# Mutating a nanobody against the ribonuclease P protein

The target is the protein component of ribonuclease P from Gammaproteobacteria.

Target sequence: MSQGKTWPADADQCSEPITASARPQGFPRRLRLLSREDFQRVFDDTRCKSVDENLLVLATPNGRDYPRLGLAISKRNVKTAVGRNRVKRLVRESFRRHRQQLAGLDIVVLSRHATHDSSNPGLLHSLNRHWRRLVKRCANSSSS

Starting nanobody, numbered sequentially along its chain: EVQLVESGGGLVQAGGSLRLSCVASGITEELYVQAWYRQPPGNERDWVATIANELPMYADSVKGRFTVSRDNAKNTLYLQMNSLEPEDTATYYCWDLLYKIWGQGTLVTVSS

The predicted pose of the binder on its target:
């Protein structure tokens, strides 16, 4: 069994900073869908969705008291890296602002055909509508 | 009407390879999230692989052996299956999340 590890001559980069999550408006790891399995759980058990020309937004209850977010912003829909980064930033910003409303949901946001041409205010307005729809539709699905 | 049609199944020896195809027809929008599932004889349907836009995902049992991909020009989802094992024997179904439809399935039999 080969591990392929290389030992550094002076190992001095082992310690973690005291806290990386001290920024209250940040996007910490616990609010992110980190693994492909996390994404698949949302796809496998989508309880609610919201669709417009800009975004497809999927969600399922996660059993937690906080929400989590994953992004799939395609090169097909948003052709430039700058554009994809803009969209990711706006989605993360809007998500962060709505954390309390979205608590208990694992959410995946996918780009659609109109995402590339959306303005910042237009996309943020679209996201606000998506969040409201998700909360309403997820509540209806779970109360059945 | 949207339809998904799988093909490429068959009988193969352990260690062999197959490529499955799933052609989507009648679609009115782009395809976003599609997946492969499989149902072994007498068992529940199991997730195999998903592609969300360009992001692939795999069940642990197939990682490194299977590859999911999509040709958007042909509206075709693929599953390349390598190093097949008898435990991979199943009917393989493709699925689309937005349309919430399944294909009819294609049978894969892996002999030891």
């Amino acid at each position: 069994m080969s591990q392929g590890k290389t030992w550094p001559a002076d190992a001095d980069q082992c310690s973690e900073p005291i806290t990386a999550s001290a920024r209250p408006q940040g996007f910490p790891r616990r609010l992110r869908l980190l693994s492909r399995e996390d994404f698949q759980r949302v796809f496998d058990d989508t309880r609610c969705k919201s669709v417009d020309e800009n975004l497809l937004v999927l969600a399922t209850p996660n059993g937690r008291d906080y929400p989590r977010l994953g992004l799939a912003i395609s090169k097909r829909n948003v052709k430039t890296a700058v554009g994809r980064n803009r969209v990711k930033r706006l989605v993360r910003e809007s998500f962060r602002r709505h954390r309390q409303q979205l608590a208990g949901l694992d959410i995946v946001v996918l780009s659609r055909h109109a995402t590339h041409d959306s303005s910042n205010p237009g996309l943020l307005h679209s996201l606000n509508r998506h969040w409201r729809r998700l909360v309403k539709r997820c509540a209806n699905s779970s109360s059945s | 009407e949207v339809q998904l049609v799988e093909s490429g199944g068959g009988l193969v020896q352990a260690g062999g390879s197959l490529r499955l195809s799933c052609v989507a027809s009648g679609i009115t929008e782009e395809l976003y999230v599609q997946a492969w599932y499989r149902q072994p004889p007498g068992n529940e349907r199991d997730w195999v692989a998903t592609i969300a836009n360009e992001l692939p995902m795999y069940a642990d049992s197939v990682k490194g052996r299977f590859t999911v991909s999509r040709d958007n020009a042909k509206n075709t989802l693929y599953l390349q299956m390598n190093s097949l094992e008898p435990e991979d024997t199943a009917t393989y179904y493709c699925w689309d999340l937005l349309y919430k439809i399944w294909g009819q399935g294609t049978l894969v039999t892996v002999s030891s």

All structures and outcomes here are computed predictions, and none has been checked by experiment.

## Round 1: Val33Met + Asn53Met

The binder mutations Val33Met + Asn53Met are predicted to be severely damaging relative to the parent, the best design so far. In the parent, Val33 in CDR1 rests against target Phe43 and Leu110, while Asn53 in CDR2 touches target Ser74 and hydrogen-bonds to the backbone of target Ala72. The mutant cannot be placed reliably on the target, so crowding and a lost hydrogen bond are only possible explanations.

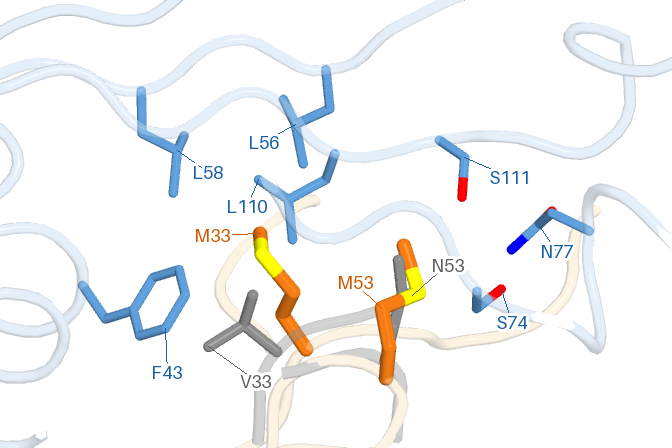
Val33Met + Asn53Met near target Phe43, Ser74 and Leu110, with old side chains gray, new ones orange and target residues blue. Here and below, any dashes link polar atoms that lie close in one sampled model; only those that persist from model to model count as bonds in the text.

## Round 2: Ala52Gly + Leu97Thr

Predicted binding is much weaker with Ala52Gly + Leu97Thr. Binder Ala52 in CDR2 and Leu97 in CDR3 both lie against target Phe43, and Leu97 also reaches target Leu58. No dependable complex emerges, but both mutations remove nonpolar surface that probably helps bury this hydrophobic patch.

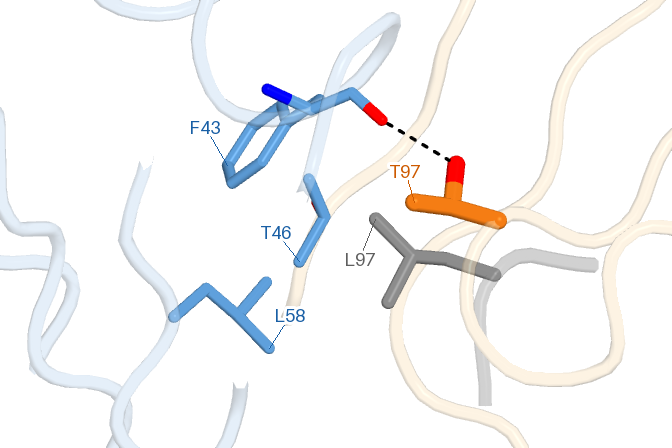
Leu97Thr beside target Phe43, Thr46 and Leu58.

## Round 3: Leu55Tyr

Leu55Tyr brings a predicted loss. The CDR2 leucine sits against target Arg36 and Phe39, whereas tyrosine meets target Trp7 and Ala72 and bonds to the backbone of target Ile73. Binder Glu54 also loses its hydrogen bond to the backbone of target Arg76. The ring's new contacts apparently do not repay those it disrupts.

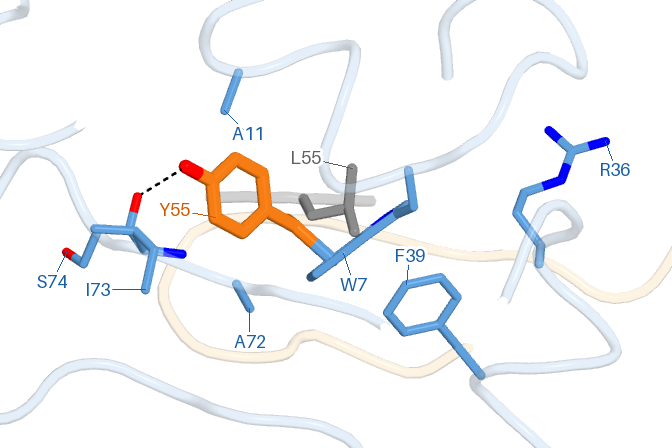
Leu55Tyr among target Trp7, Arg36, Phe39, Ala72 and Ile73.

## Round 4: Leu55Met + Met57Leu

Leu55Met + Met57Leu is predicted to be advantageous and becomes the new parent. In CDR2, Met55 keeps contact with target Phe39 but not Arg36, while Leu57 covers target Arg36, Phe39 and Phe43 as methionine did. No new contact explains the gain, though the exchanged side chains may fit this helix better.

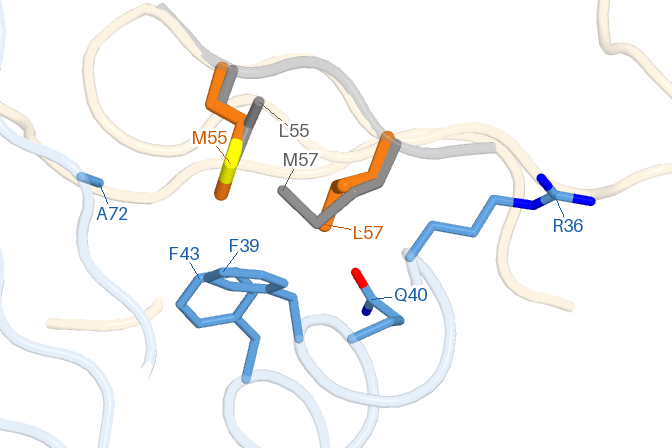
Leu55Met + Met57Leu alongside target Arg36, Phe39 and Phe43.

## Round 5: Ala52Ile + Asn53Ser

With Ala52Ile + Asn53Ser, the modelled interaction gets far weaker. The parent's Ala52 touches target Phe43, and its Asn53 now hydrogen-bonds to target Ser111 as well as Ala72. The mutant finds no convincing binding position. Isoleucine may be too bulky, serine too short to keep all those bonds, or both.

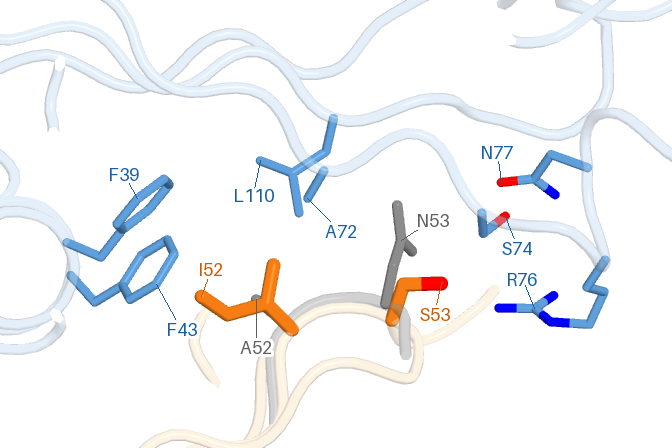
Ala52Ile + Asn53Ser overlaid on the parent's pose, near target Phe43, Ala72, Ser74 and Leu110.

## Round 6: Tyr32Glu

The Tyr32Glu mutant is expected to be a stronger binder and is carried forward. This CDR1 tyrosine lies against target Leu56 and Arg112 and hydrogen-bonds to the arginine. Glutamate keeps both neighbours and forms a salt bridge with Arg112. The gain belongs to this one mutation, and the pairing of opposite charges is its likely source.

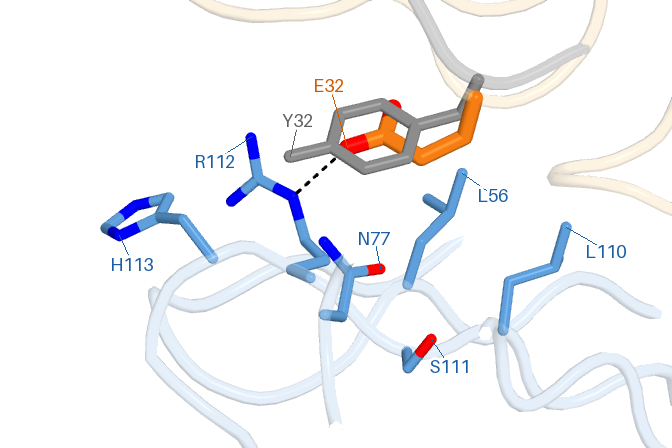
Tyr32Glu next to target Leu56 and Arg112.

## Round 7: Glu54Asp + Leu57Asn

Glu54Asp + Leu57Asn is predicted to be damaging. In CDR2, the shorter Asp54 keeps a hydrogen bond to the target backbone at Lys75 but loses the one at Arg76. Binder Asn57 bonds to the backbone of target Arg36 but abandons target Phe39 and Phe43. Either reduced reach or lost hydrophobic cover could be responsible.

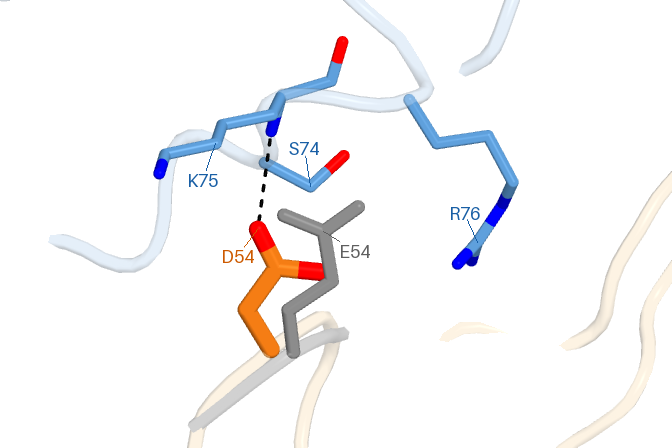
Glu54Asp beside target Ser74, Lys75 and Arg76.

## Round 8: Val33Trp + Leu97Ser

Val33Trp + Leu97Ser gives a large predicted loss. Binder Trp33 still touches target Phe43 but no longer Leu110, and Ser97 gives up leucine's contacts with target Phe43 and Leu58. The nanobody shifts, rearranging its CDR1 salt bridges. Extra bulk at one position seemingly cannot replace a hydrophobic side chain at the other.

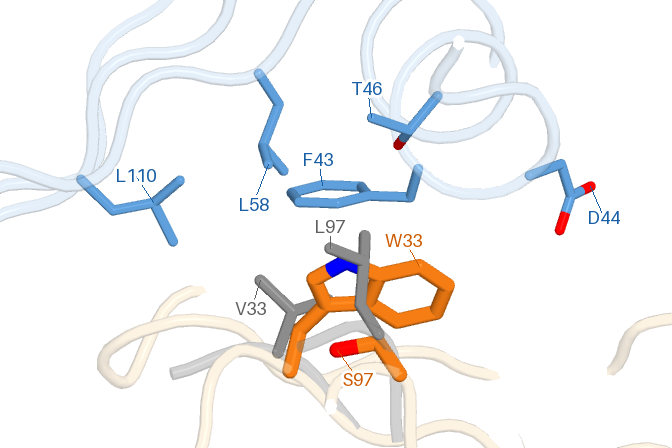
Val33Trp + Leu97Ser around target Phe43, Leu58 and Leu110.

## Round 9: Thr50Leu + Asn53His

After Thr50Leu + Asn53His, predicted binding is far weaker. Leu50 in CDR2 stays against target Phe43 but lacks the hydroxyl with which threonine can bond to target Gln40. Binder His53 retains a hydrogen bond to the backbone of target Ser111, losing those to its side chain and to target Ala72. Both sites may depend on precisely placed polar groups.

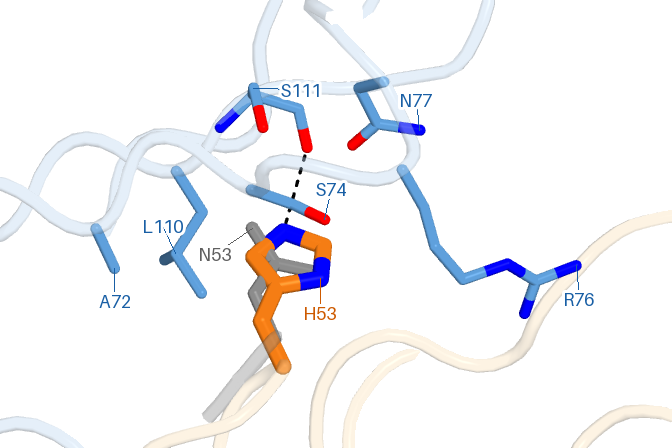
Asn53His among target Ala72, Ser74, Leu110 and Ser111.

## Round 10: Glu54Asp + Leu57Trp

The Glu54Asp + Leu57Trp mutant is expected to be a much weaker binder. Its Asp54 trades the hydrogen bonds to the target backbone for a salt bridge with target Arg76. Binder Trp57 keeps leucine's partners, but Met55 leaves target Phe39 and Val33 leaves target Leu110. Round 7 shares Glu54Asp and suffers less, suggesting that tryptophan's bulk is more disruptive here than asparagine's polarity.

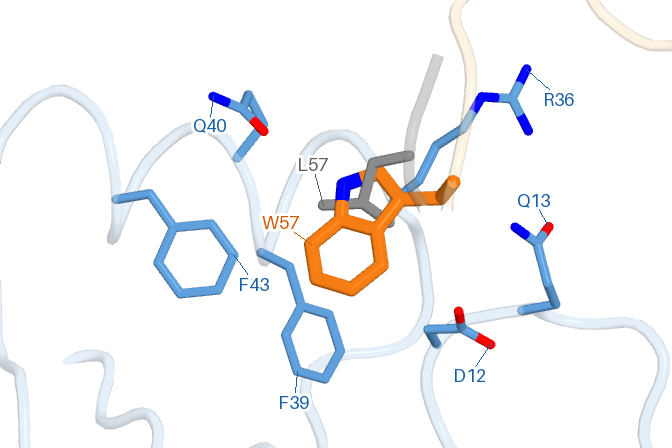
Leu57Trp by target Arg36, Phe39, Gln40 and Phe43.

## Round 11: Ala52Thr

Ala52Thr is predicted to be highly damaging. Threonine keeps target Phe43 and adds target Leu110, but binder Val33 loses its own contact with Leu110. Binder Asn53 also loses a hydrogen bond to target Ser111, and Glu32 no longer nestles against target Arg112. Even a modestly larger, branched side chain appears to dislodge its neighbours.

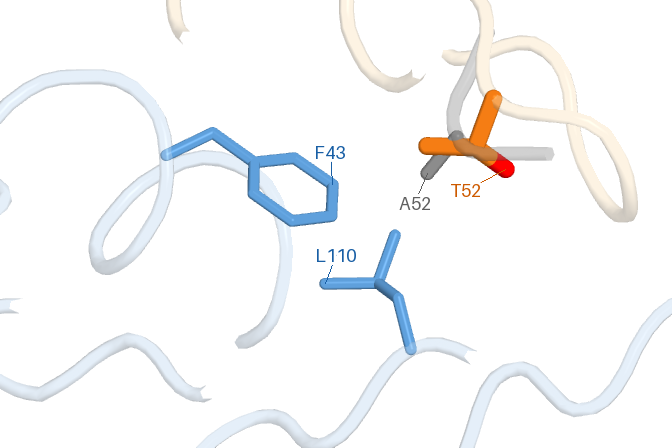
Ala52Thr with target Phe43 and Leu110.

## Round 12: Glu29Asp + Leu57Ile

With Glu29Asp + Leu57Ile, the modelled interaction gets stronger, and both mutations join the parent. Asp29 in CDR1 preserves the salt bridge to target Arg112, while Ile57 keeps target Arg36 and Phe43 and exchanges Phe39 for Gln40. Hydrogen bonds form from binder Glu30 to target Asn77 and from the binder's Pro56 backbone to target Arg36, although framework Trp47 loses its bond to Gln40. The fit may improve overall, but neither mutation can be credited alone.

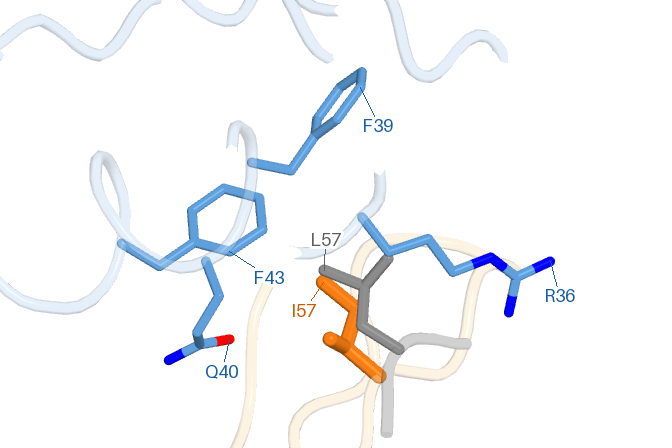
Leu57Ile alongside target Arg36, Phe39, Gln40 and Phe43.

## Round 13: Asn53Ser + Glu54Gln

Asn53Ser + Glu54Gln causes a steep predicted loss. Binder Ser53 bonds to target Ser74 and the Ser111 backbone, but misses target Ala72 and the Ser111 side chain. Binder Gln54 merely leans on target Arg76, without glutamate's hydrogen bonds. A plausible cause is the erosion of CDR2's polar network.

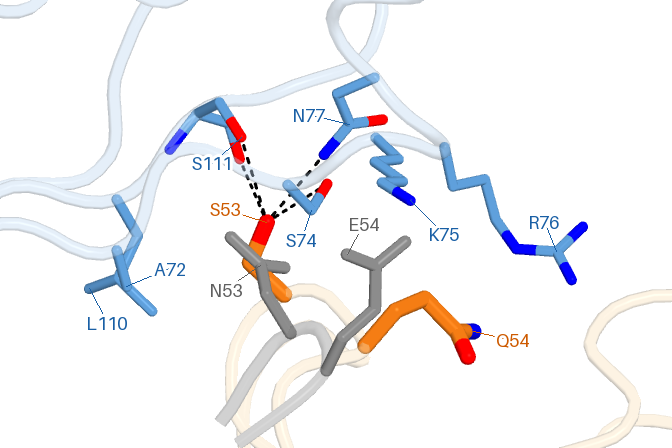
Asn53Ser + Glu54Gln near target Ala72, Ser74, Lys75, Arg76 and Ser111.

## Round 14: Glu32Phe + Ile57Val

For Glu32Phe + Ile57Val, predicted binding is much weaker. Phenylalanine cannot form the salt bridge that binder Glu32 makes with target Arg112, and valine offers less surface than isoleucine to target Arg36, Gln40 and Phe43. These reasons are tentative because the mutant's placement is too uncertain to show contacts.

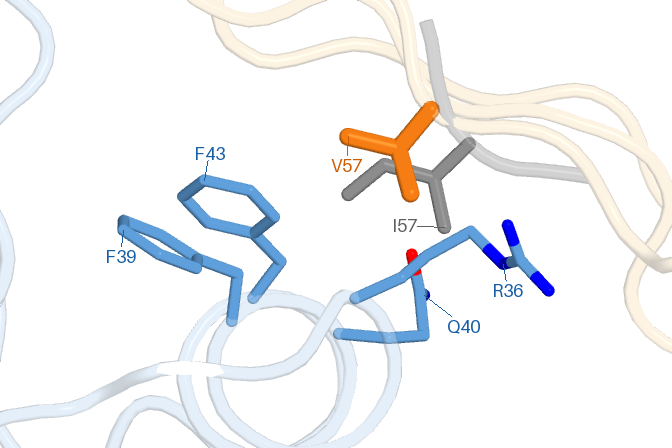
Ile57Val near target Arg36, Gln40 and Phe43.

## Round 15: Leu98Glu + Tyr99Phe

Leu98Glu + Tyr99Phe is predicted to be very damaging. In CDR3, the backbone at position 98 still bonds to target Lys49, and neither residue at 99 touches the target consistently. Binder Glu30 loses its hydrogen bond to target Asn77, but the contacts do not explain so large a loss.

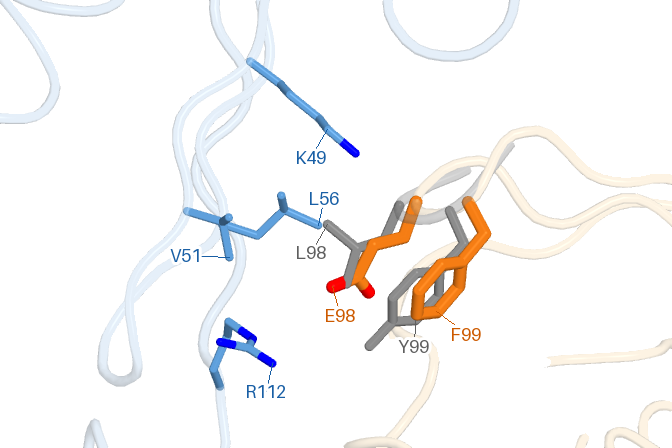
Leu98Glu + Tyr99Phe with target Lys49, Val51, Leu56 and Arg112.

## The final design

The best design comes from round 12. It differs from the start by Glu29Asp + Tyr32Glu + Leu55Met + Met57Ile, has a confidently modelled interface, and is expected to be a far stronger binder.

Final sequence: EVQLVESGGGLVQAGGSLRLSCVASGITDELEVQAWYRQPPGNERDWVATIANEMPIYADSVKGRFTVSRDNAKNTLYLQMNSLEPEDTATYYCWDLLYKIWGQGTLVTVSS

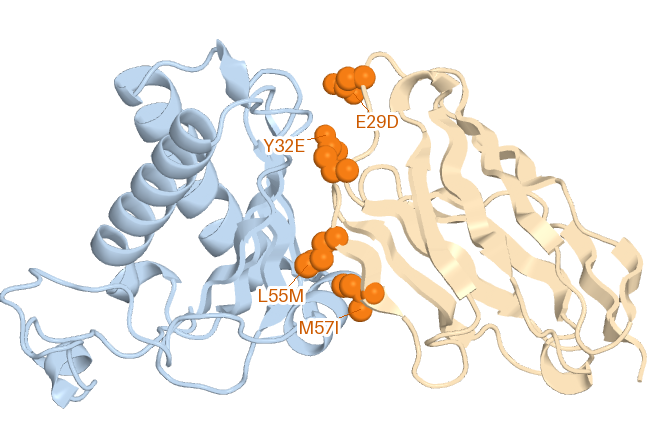
The final complex, with the target pale blue, the binder pale orange and side chains that differ from the start as orange spheres.

## What this target wants from a binder

The predictions favor closely fitted hydrophobic cover around target Phe43, supplied by binder Val33, Ala52, Leu97 and a leucine or isoleucine at 57, with Met55 against target Phe39. Binder Thr50 contributes both cover and a hydrogen bond to target Gln40.

At the target's basic loops, they favor acidic side chains: binder Asp29 and Glu32 for target Arg112, and Glu30 for target Arg76. They also favor keeping binder Asn53 and Glu54, whose polar groups reach the target backbone.

The clearest things to avoid in the models are added bulk at binder position 52 and tyrosine at 55. Paired mutations argue less directly against enlarging 33, making 57 or 97 polar, putting aromatic rings at 32 or 57, replacing 50, 53 or 54, and combining Leu98Glu + Tyr99Phe. A new contact is worth judging together with the neighbouring contacts it displaces.